# Mutating a minibinder against SirA

The target is the sulfur transfer protein SirA from Megamonas.

Target sequence: MEILDARGLSCPEPVIMLSKAMMSKENKYQMIVDSPTAKENVSNYGKKQGYNVNITEQNGEYTLTFTK

Starting minibinder: SKYLKKLRVSRLKDIFKEALKNGKEEEAAEAIRKLFGNVPEEIVDKLIKEFFKAVSLFRDFYEEIEDEDDADEIFEDILDNFLNDLLDEVD

Structure prediction before any mutation:
């Protein structure tokens, strides 16, 4: 299982990265971002694609787990 | 103001799609400046830089994706949200 590292990237780059990864149609993805805006945008995209989203925060970094 | 934001998003979408397809960045930047004529120039300059960074990212995205219909679907899903977020920086 590989985590998608989008720290340091500004919108819309994290969402684009997630969208490309989700073309594999796997049941689980993980991504880390370092801004509230990126976190909200990738979370909303994942939900639109039918995934449940869990978010944990540590030291200004957000780890999102997308599951079906 | 909600009506004005929707009009600006619609106009920005047209400008974005034209820039993505044909380049002509100077013409696109001028169209953006006219759209935000009442906004301080420094803010508009930052908006233009973010706008064209996104154009470049989607151009690369289209080069990577073999199926253009799939790429178009992803593009449409992301573009509207990006432009709305960009406009929230301007008021």
């Amino acid at each position: 299982m590989e985590i998608l590292d989008a720290r340091g990237l500004s919108c819309p780059e994290p969402v684009i990265m997630l969208s490309k990864a989700m073309m594999s149609k796997e049941n689980k993805y993980q991504m880390i971002v370092d801004s509230p805006t990126a976190k909200e945008n990738v979370s909303n995209y994942g939900k639109k694609q039918g995934y449940n989203v869990n978010i944990t925060e540590q030291n200004g970094e957000y780890t999102l787990t997308f599951t079906k | 103001s909600k009506y004005l934001k929707k009009l600006r998003v619609s106009r920005l979408k047209d400008i974005f799609k034209e820039a993505l397809k044909n380049g002509k960045e100077e013409e696109a930047a001028e169209a953006i400046r006219k759209l935000f004529g009442n906004v301080p120039e420094e803010i508009v300059d930052k908006l233009i830089k973010e706008f064209f960074k996104a154009v470049s990212l989607f151009r690369d995205f289209y080069e990577e994706i073999e199926d253009e219909d799939d790429a178009d679907e992803i593009f449409e899903d992301i573009l509207d949200n990006f432009l709305n977020d960009l406009l929230d920086e301007v008021d």

All structures and outcomes here are model predictions, and none has been checked by experiment.

## The surface around the target's Val15 and Ile16

Step 1 makes Glu73→Lys, Ile74→Val and Ile78→Val in the binder's helix 4. This variant is predicted to bind about the same as the template (the best design so far, here the starting one), which is kept. Lys73 gains a hydrogen bond to the target's Gln49. The shorter valines reach less far: position 74 keeps the target's Ser19 but loses Met23, and position 78 keeps Val15 and Tyr45 but loses Ile16. Gains and losses may cancel.

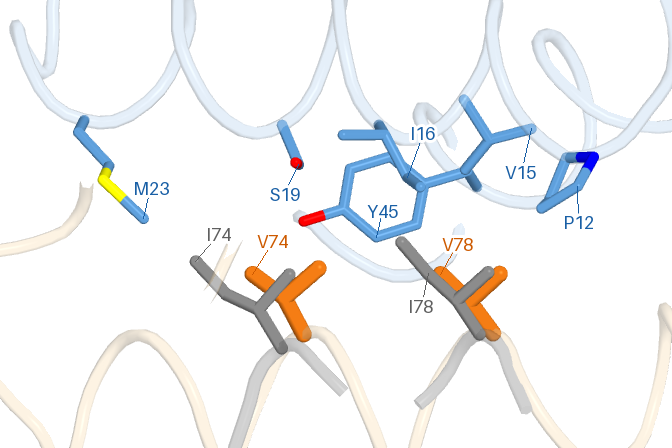
Ile78→Val and Ile74→Val near Pro12, Val15, Ile16, Ser19, Met23 and Tyr45, with old side chains gray, new ones orange and target residues blue. Here and below, any dashes link polar atoms that lie close in one sampled model; the discussion ignores those that don't recur across predictions.

Step 2 makes Lys5→Arg in helix 1, with Phe52→Leu and Phe58→Leu in helix 3. This form is predicted to grip the target far less tightly and is dropped. Only Phe58 has a steady contact in the template, against the target's Ile16. The variant cannot be placed reliably, so contacts do not reveal which mutation matters.

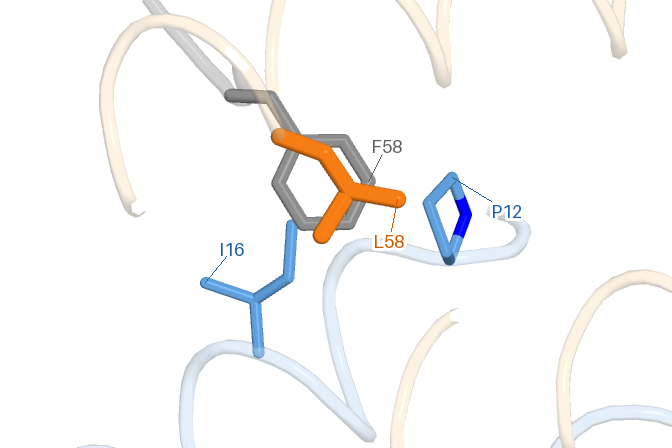
Phe58→Leu beside the target's Pro12 and Ile16.

Step 3 combines Phe58→Ile and Glu64→Leu in helix 3 with Ile78→Leu in helix 4. All told, the variant is expected to bind much more weakly, and the template stays. No dependable complex emerges. Leucine cannot replace Glu64's salt bridge to the target's Lys20, and both binder residues that change over the target's Ile16 branch differently from before, which could upset the fit.

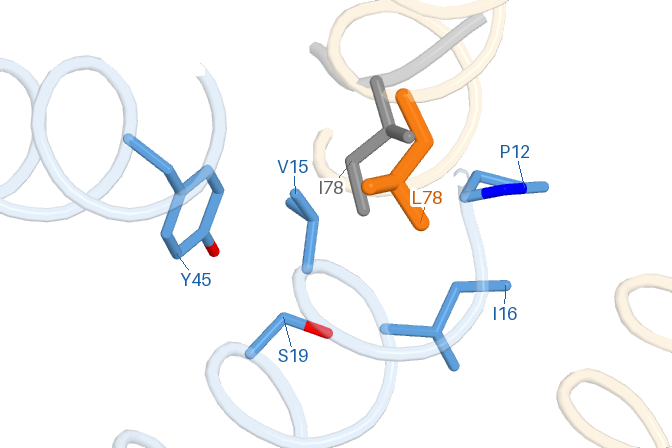
Ile78→Leu, overlaid on the template's pose, with the target's Pro12, Val15, Ile16, Ser19 and Tyr45.

## Helix 3 and its neighbors in helix 4

Step 4 makes Leu57→Ile and Phe61→Tyr in helix 3, plus Asp77→Asn in helix 4. Once these are introduced, the modelled interaction weakens sharply and its geometry becomes uncertain, so none is kept. In the template, Leu57 lies against the target's Pro12 and Glu13, and Phe61 covers Ile16 and Lys20. Tyrosine adds a hydroxyl that may be costly to bury, while neutral Asn77 cannot maintain the salt bridge to the target's Lys48.

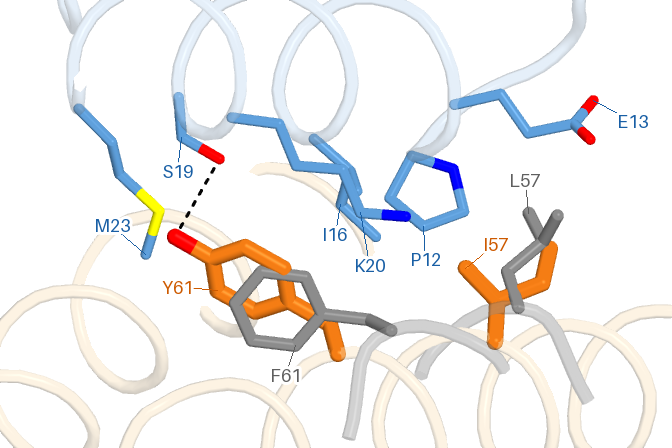
Phe61→Tyr and Leu57→Ile near the target's Pro12, Glu13, Ile16, Ser19, Lys20 and Met23.

Step 5 joins Leu57→Gln and Phe61→Tyr with Phe82→Met in helix 4. For this variant, predicted affinity declines steeply, leaving the template in place. The model finds no convincing arrangement. Phe82 normally rests on the target's Cys11 and Pro12, and flexible methionine lacks the flat face that suits a proline ring, though either helix 3 mutation could also be responsible.

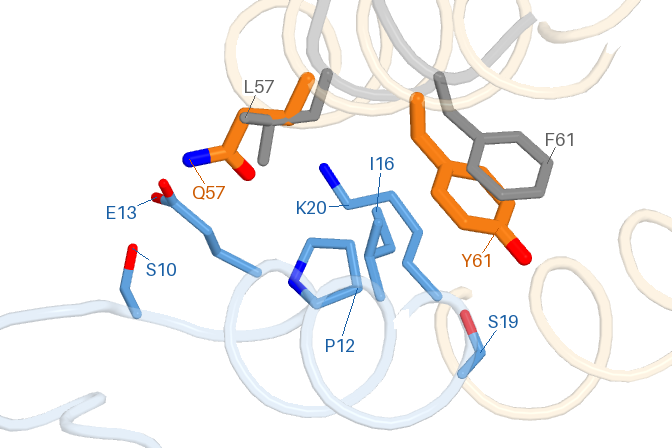
Leu57→Gln and Phe61→Tyr, overlaid on the template's pose, with the target's Ser10, Pro12, Glu13, Ile16, Lys20 and Ser19.

Step 6 tries Phe58→Ile, Phe61→Asn and Ile78→Leu. Against the template, the variant is predicted to bind far more weakly and is discarded. All three original residues touch the target's Ile16. With no trustworthy structure to inspect, one can only infer that small, polar asparagine is a poor cover for this greasy side chain.

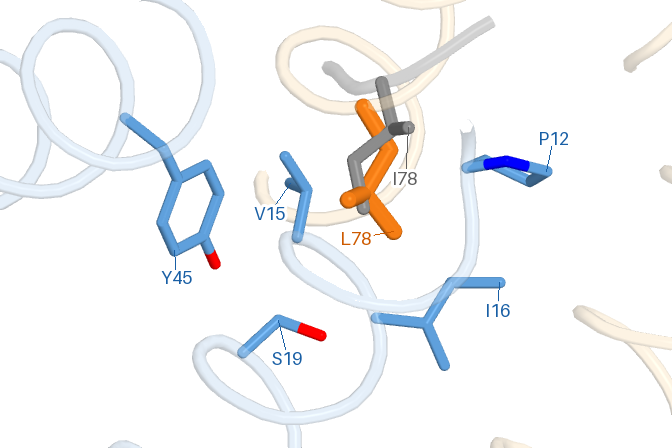
Ile78→Leu among the target's Pro12, Val15, Ile16, Ser19 and Tyr45.

Step 7 tries Phe61→Tyr, Glu64→Gln and Ile78→Tyr. This form is expected to hold the target much less tightly and is set aside. Its placement is unresolved. Gln64 lacks the charge that pairs with the target's Lys20, and a tyrosine ring may be too bulky where Ile78 fits among Val15, Ile16 and Tyr45.

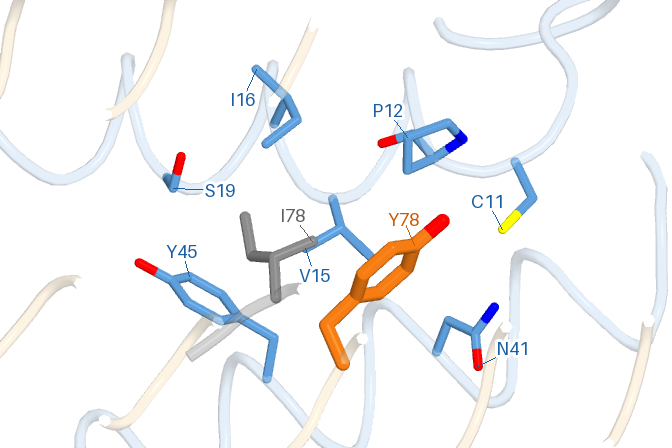
Ile78→Tyr with the target's Cys11, Pro12, Val15, Ile16, Ser19, Asn41 and Tyr45.

Step 8 makes Lys34→Glu in helix 2, with Ile78→Val and Glu89→Lys in helix 4. Altogether, the variant is predicted to bind far more weakly, and the template remains. No clear binding mode appears, and the contacts do not explain why. Neither reversed charge replaces a steady contact with the target, and Val78 is tolerated in step 1.

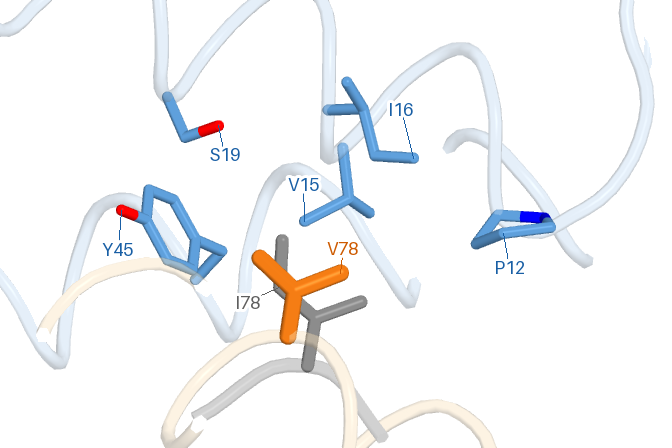
Ile78→Val near the target's Pro12, Val15, Ile16, Ser19 and Tyr45.

Step 9 makes Ser10→Lys in the binder's helix 1, together with Phe58→Leu and Glu89→Lys. With these introduced, the modelled interaction strengthens, and the variant becomes the template. Leu58 touches the target's Ile16 as phenylalanine did, and neither new lysine makes a steady contact.

The differences lie elsewhere. The binder's Lys53 gains a salt bridge to the target's Glu13, Phe61 reaches Ser19, and the binder's loop residue Glu68 meets Met23. Meanwhile, Ile74 leaves Met23 and Asn81 loses its hydrogen bond to the target's Asn41. A smaller residue at 58 may let the helices settle differently, but no mutation can be credited alone. Leu58 and Lys89 each appear in an earlier, much poorer variant, so context matters.

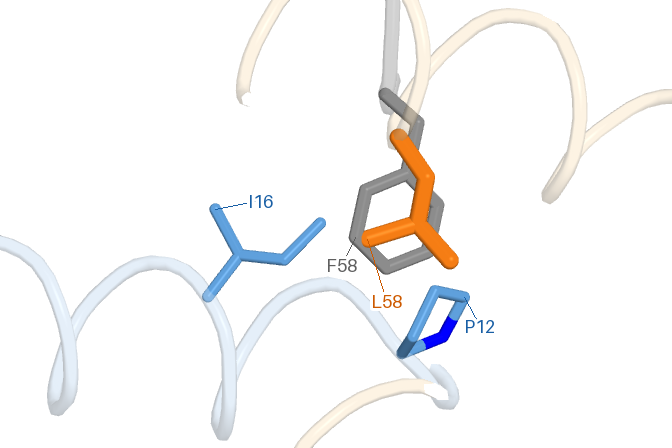
Phe58→Leu next to the target's Pro12 and Ile16.

## The rim, from the target's Pro12 to Met23

Step 10 applies Leu57→Ala, Glu64→Asp and Phe82→Tyr to the new template. Computed affinity falls a long way, and the mutations are not retained. The complex is poorly defined. Shorter aspartate may struggle to reach the target's Lys20, while the binder's two changes beside Pro12 remove nonpolar surface at 57 and add a hydroxyl at 82.

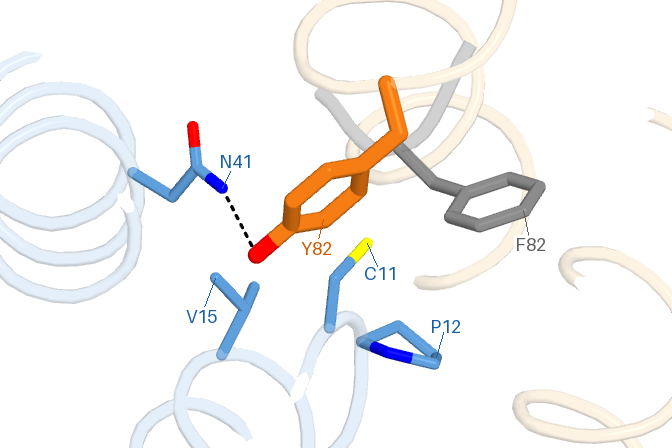
Phe82→Tyr beside the target's Cys11, Pro12, Val15 and Asn41.

Step 11 makes Lys53→Arg, Leu57→Tyr and Phe61→Arg, all in helix 3. Relative to the template, predicted binding is far weaker, so nothing carries forward. The model cannot settle on an orientation. Arg53 could in principle still pair with the target's Glu13, but Tyr57 adds bulk by Pro12, and Arg61 would bring positive charge onto the target's nonpolar Ile16 and close to its positive Lys20.

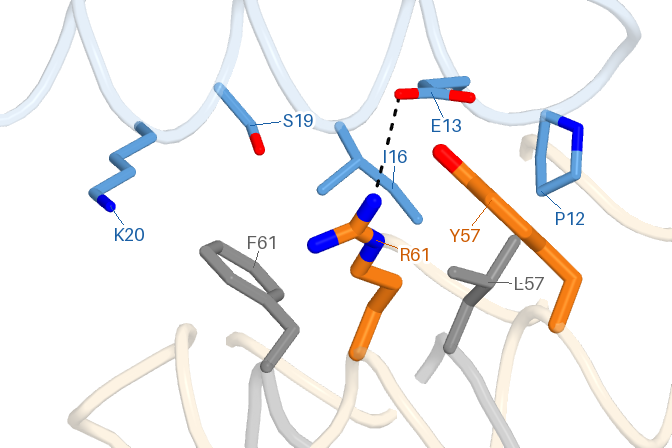
Leu57→Tyr and Phe61→Arg with the target's Pro12, Glu13, Ile16, Ser19 and Lys20.

Step 12 makes Lys53→Glu and Ile65→Val in helix 3, plus Ile78→Tyr. This form has a far looser predicted grip and is dropped. Although its position is uncertain, there are plausible causes. Glu53 would repel the target's Glu13, Val65 has less reach toward Met23, and Tyr78 again risks crowding.

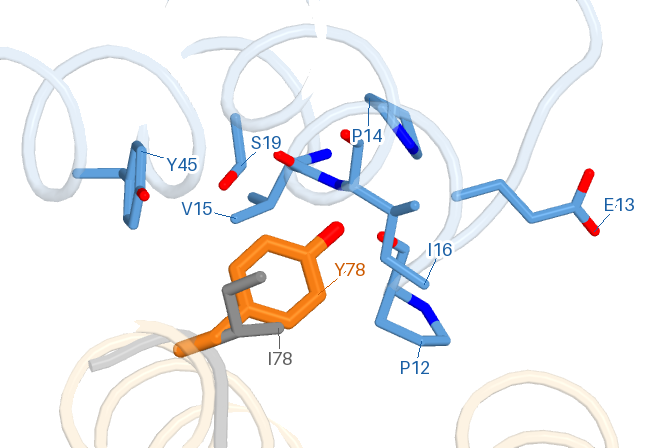
Ile78→Tyr, overlaid on the template's pose, with the target's Pro12, Glu13, Pro14, Val15, Ile16, Ser19 and Tyr45.

Step 13 combines Glu64→Gln, Glu68→Gln and Ile74→Met, spanning the loop between helices 3 and 4. On balance, the variant is expected to bind more weakly, and the template stays. Met74 packs against the target's Ser19 and Met23, whereas Ile74 only grazes Ser19 and Tyr45. However, Gln64 reduces the salt bridge with the target's Lys20 to a hydrogen bond, and Gln68 lets go of Met23. Salt bridges from the binder's Lys53 to Glu13 and from its Asp70 to Lys25 also disappear. The lost charge pairing seems to outweigh the added packing.

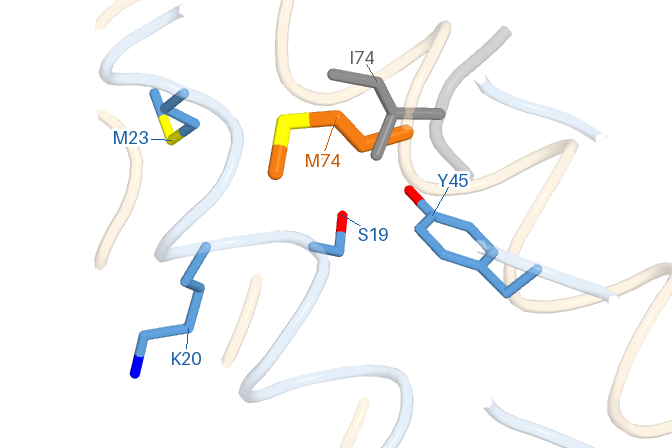
Ile74→Met near the target's Ser19, Lys20, Met23 and Tyr45.

## Helix 4 and the edge by the target's Pro12

Step 14 makes Ile74→Leu, Asp77→Val and Ile78→Met. Once they are in place, the predicted interaction weakens greatly, with no credible bound structure, and the template is retained. In that template, Asp77 lies against the target's Tyr45 and Lys48 and hydrogen-bonds to Gln49, a bond that valine's side chain cannot make. The longer Met78 may also fit poorly between the target's Val15 and Tyr45.

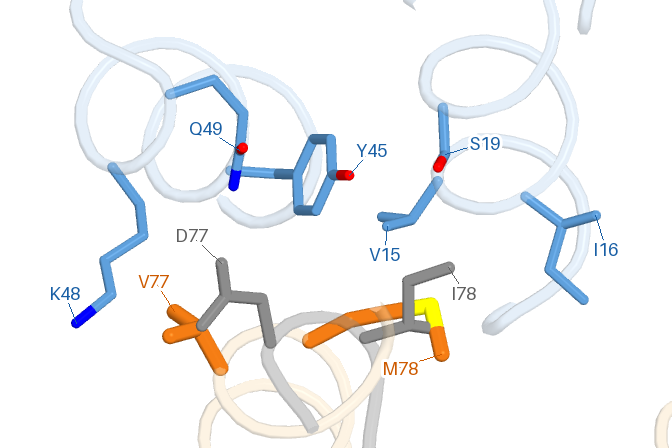
Ile78→Met and Asp77→Val, overlaid on the template's pose, with the target's Val15, Ile16, Ser19, Tyr45, Lys48 and Gln49.

Step 15 makes Val9→Phe in helix 1, with Ile78→Val and Asp85→Ser in helix 4. Predicted affinity improves greatly, and this variant becomes the template. Like the valine it replaces, Phe9 has no steady target contact. Val78 keeps the target's Val15 and Tyr45 while releasing Ile16 and Ser19. Ser85 hydrogen-bonds to the target's Asn41, where Asp85 only rests against Cys11 and Asn41.

Nearby, the binder's Ile74 regains Met23 and its Asn81 meets Val15, though Phe61 leaves Ser19 and Asp88 approaches the target's like-charged Glu40. Smaller side chains may seat helix 4 better, and serine avoids holding a charge against the target. Val78 gives no gain in steps 1 and 8, so the credit belongs to the combination.

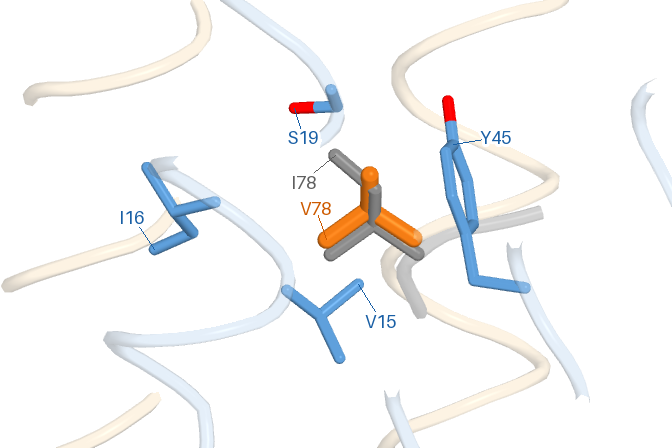
Ile78→Val with the target's Val15, Ile16, Ser19 and Tyr45.

Step 16 tries Lys5→Arg, Leu57→Ser and Ile74→Val. The variant and the template are predicted to bind about equally, so the template is kept. Arg5 makes no steady contact, and Val74 still touches the target's Met23. Ser57 stays against the target's Pro12 and replaces packing on Glu13 with a hydrogen bond, while the binder's Leu58 now reaches Pro12 too. The salt bridge from Lys53 to Glu13 is lost, but so is the unfavorable approach of Asp88 to Glu40. These changes appear to offset one another.

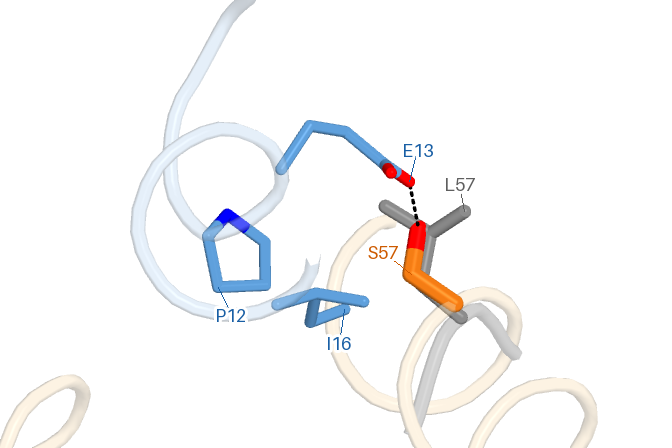
Leu57→Ser beside the target's Pro12, Glu13 and Ile16.

## What the SirA surface asks of a binder

The best design overall comes from step 15 and carries Val9→Phe, Ser10→Lys, Phe58→Leu, Ile78→Val, Asp85→Ser and Glu89→Lys. It is predicted to bind far more strongly than the start, with a confidently modelled interface.

Final sequence: SKYLKKLRFKRLKDIFKEALKNGKEEEAAEAIRKLFGNVPEEIVDKLIKEFFKAVSLLRDFYEEIEDEDDADEIFEDVLDNFLNSLLDKVD

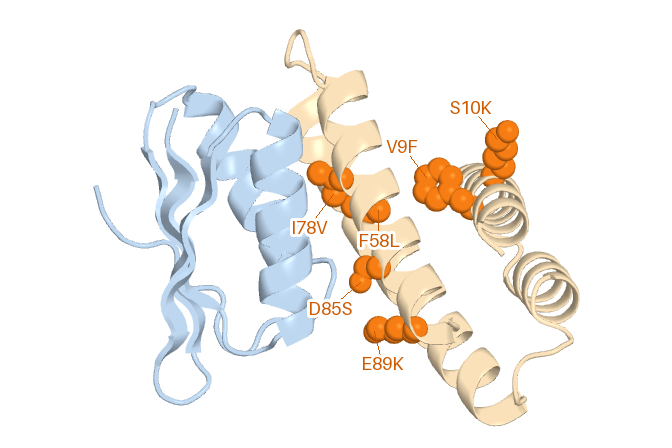
The whole final complex, with the target pale blue, the binder pale orange and side chains that differ from the start as orange spheres.

The predictions favor a nonpolar center supplied by helices 3 and 4. The binder's Leu58 and Phe61 cover the target's Ile16, and Ala54, Leu57 and Phe82 surround Pro12. Compact Val78 meets Val15 and Tyr45, while Ile65 and Ile74 lie against Met23. There is some latitude, since serine at 57 and valine at 74 are tolerated together.

Around this center, the predictions favor complementary charges and hydrogen bonds. The binder's Glu64 pairs with the target's Lys20, Asp70 with Lys25, and Lys53 with Glu13, although that last pair can be traded away. Asp77 bonds to the target's Gln49, while Asn81 and the small, neutral Ser85 engage Asn41.

The models argue against replacing Phe61 or Phe82, putting leucine, methionine or tyrosine at 78, and removing or shortening the acid at 64, or neutralizing the one at 77. Every such variant fares worse, but each carries other mutations too, so these warnings are inferences about combinations.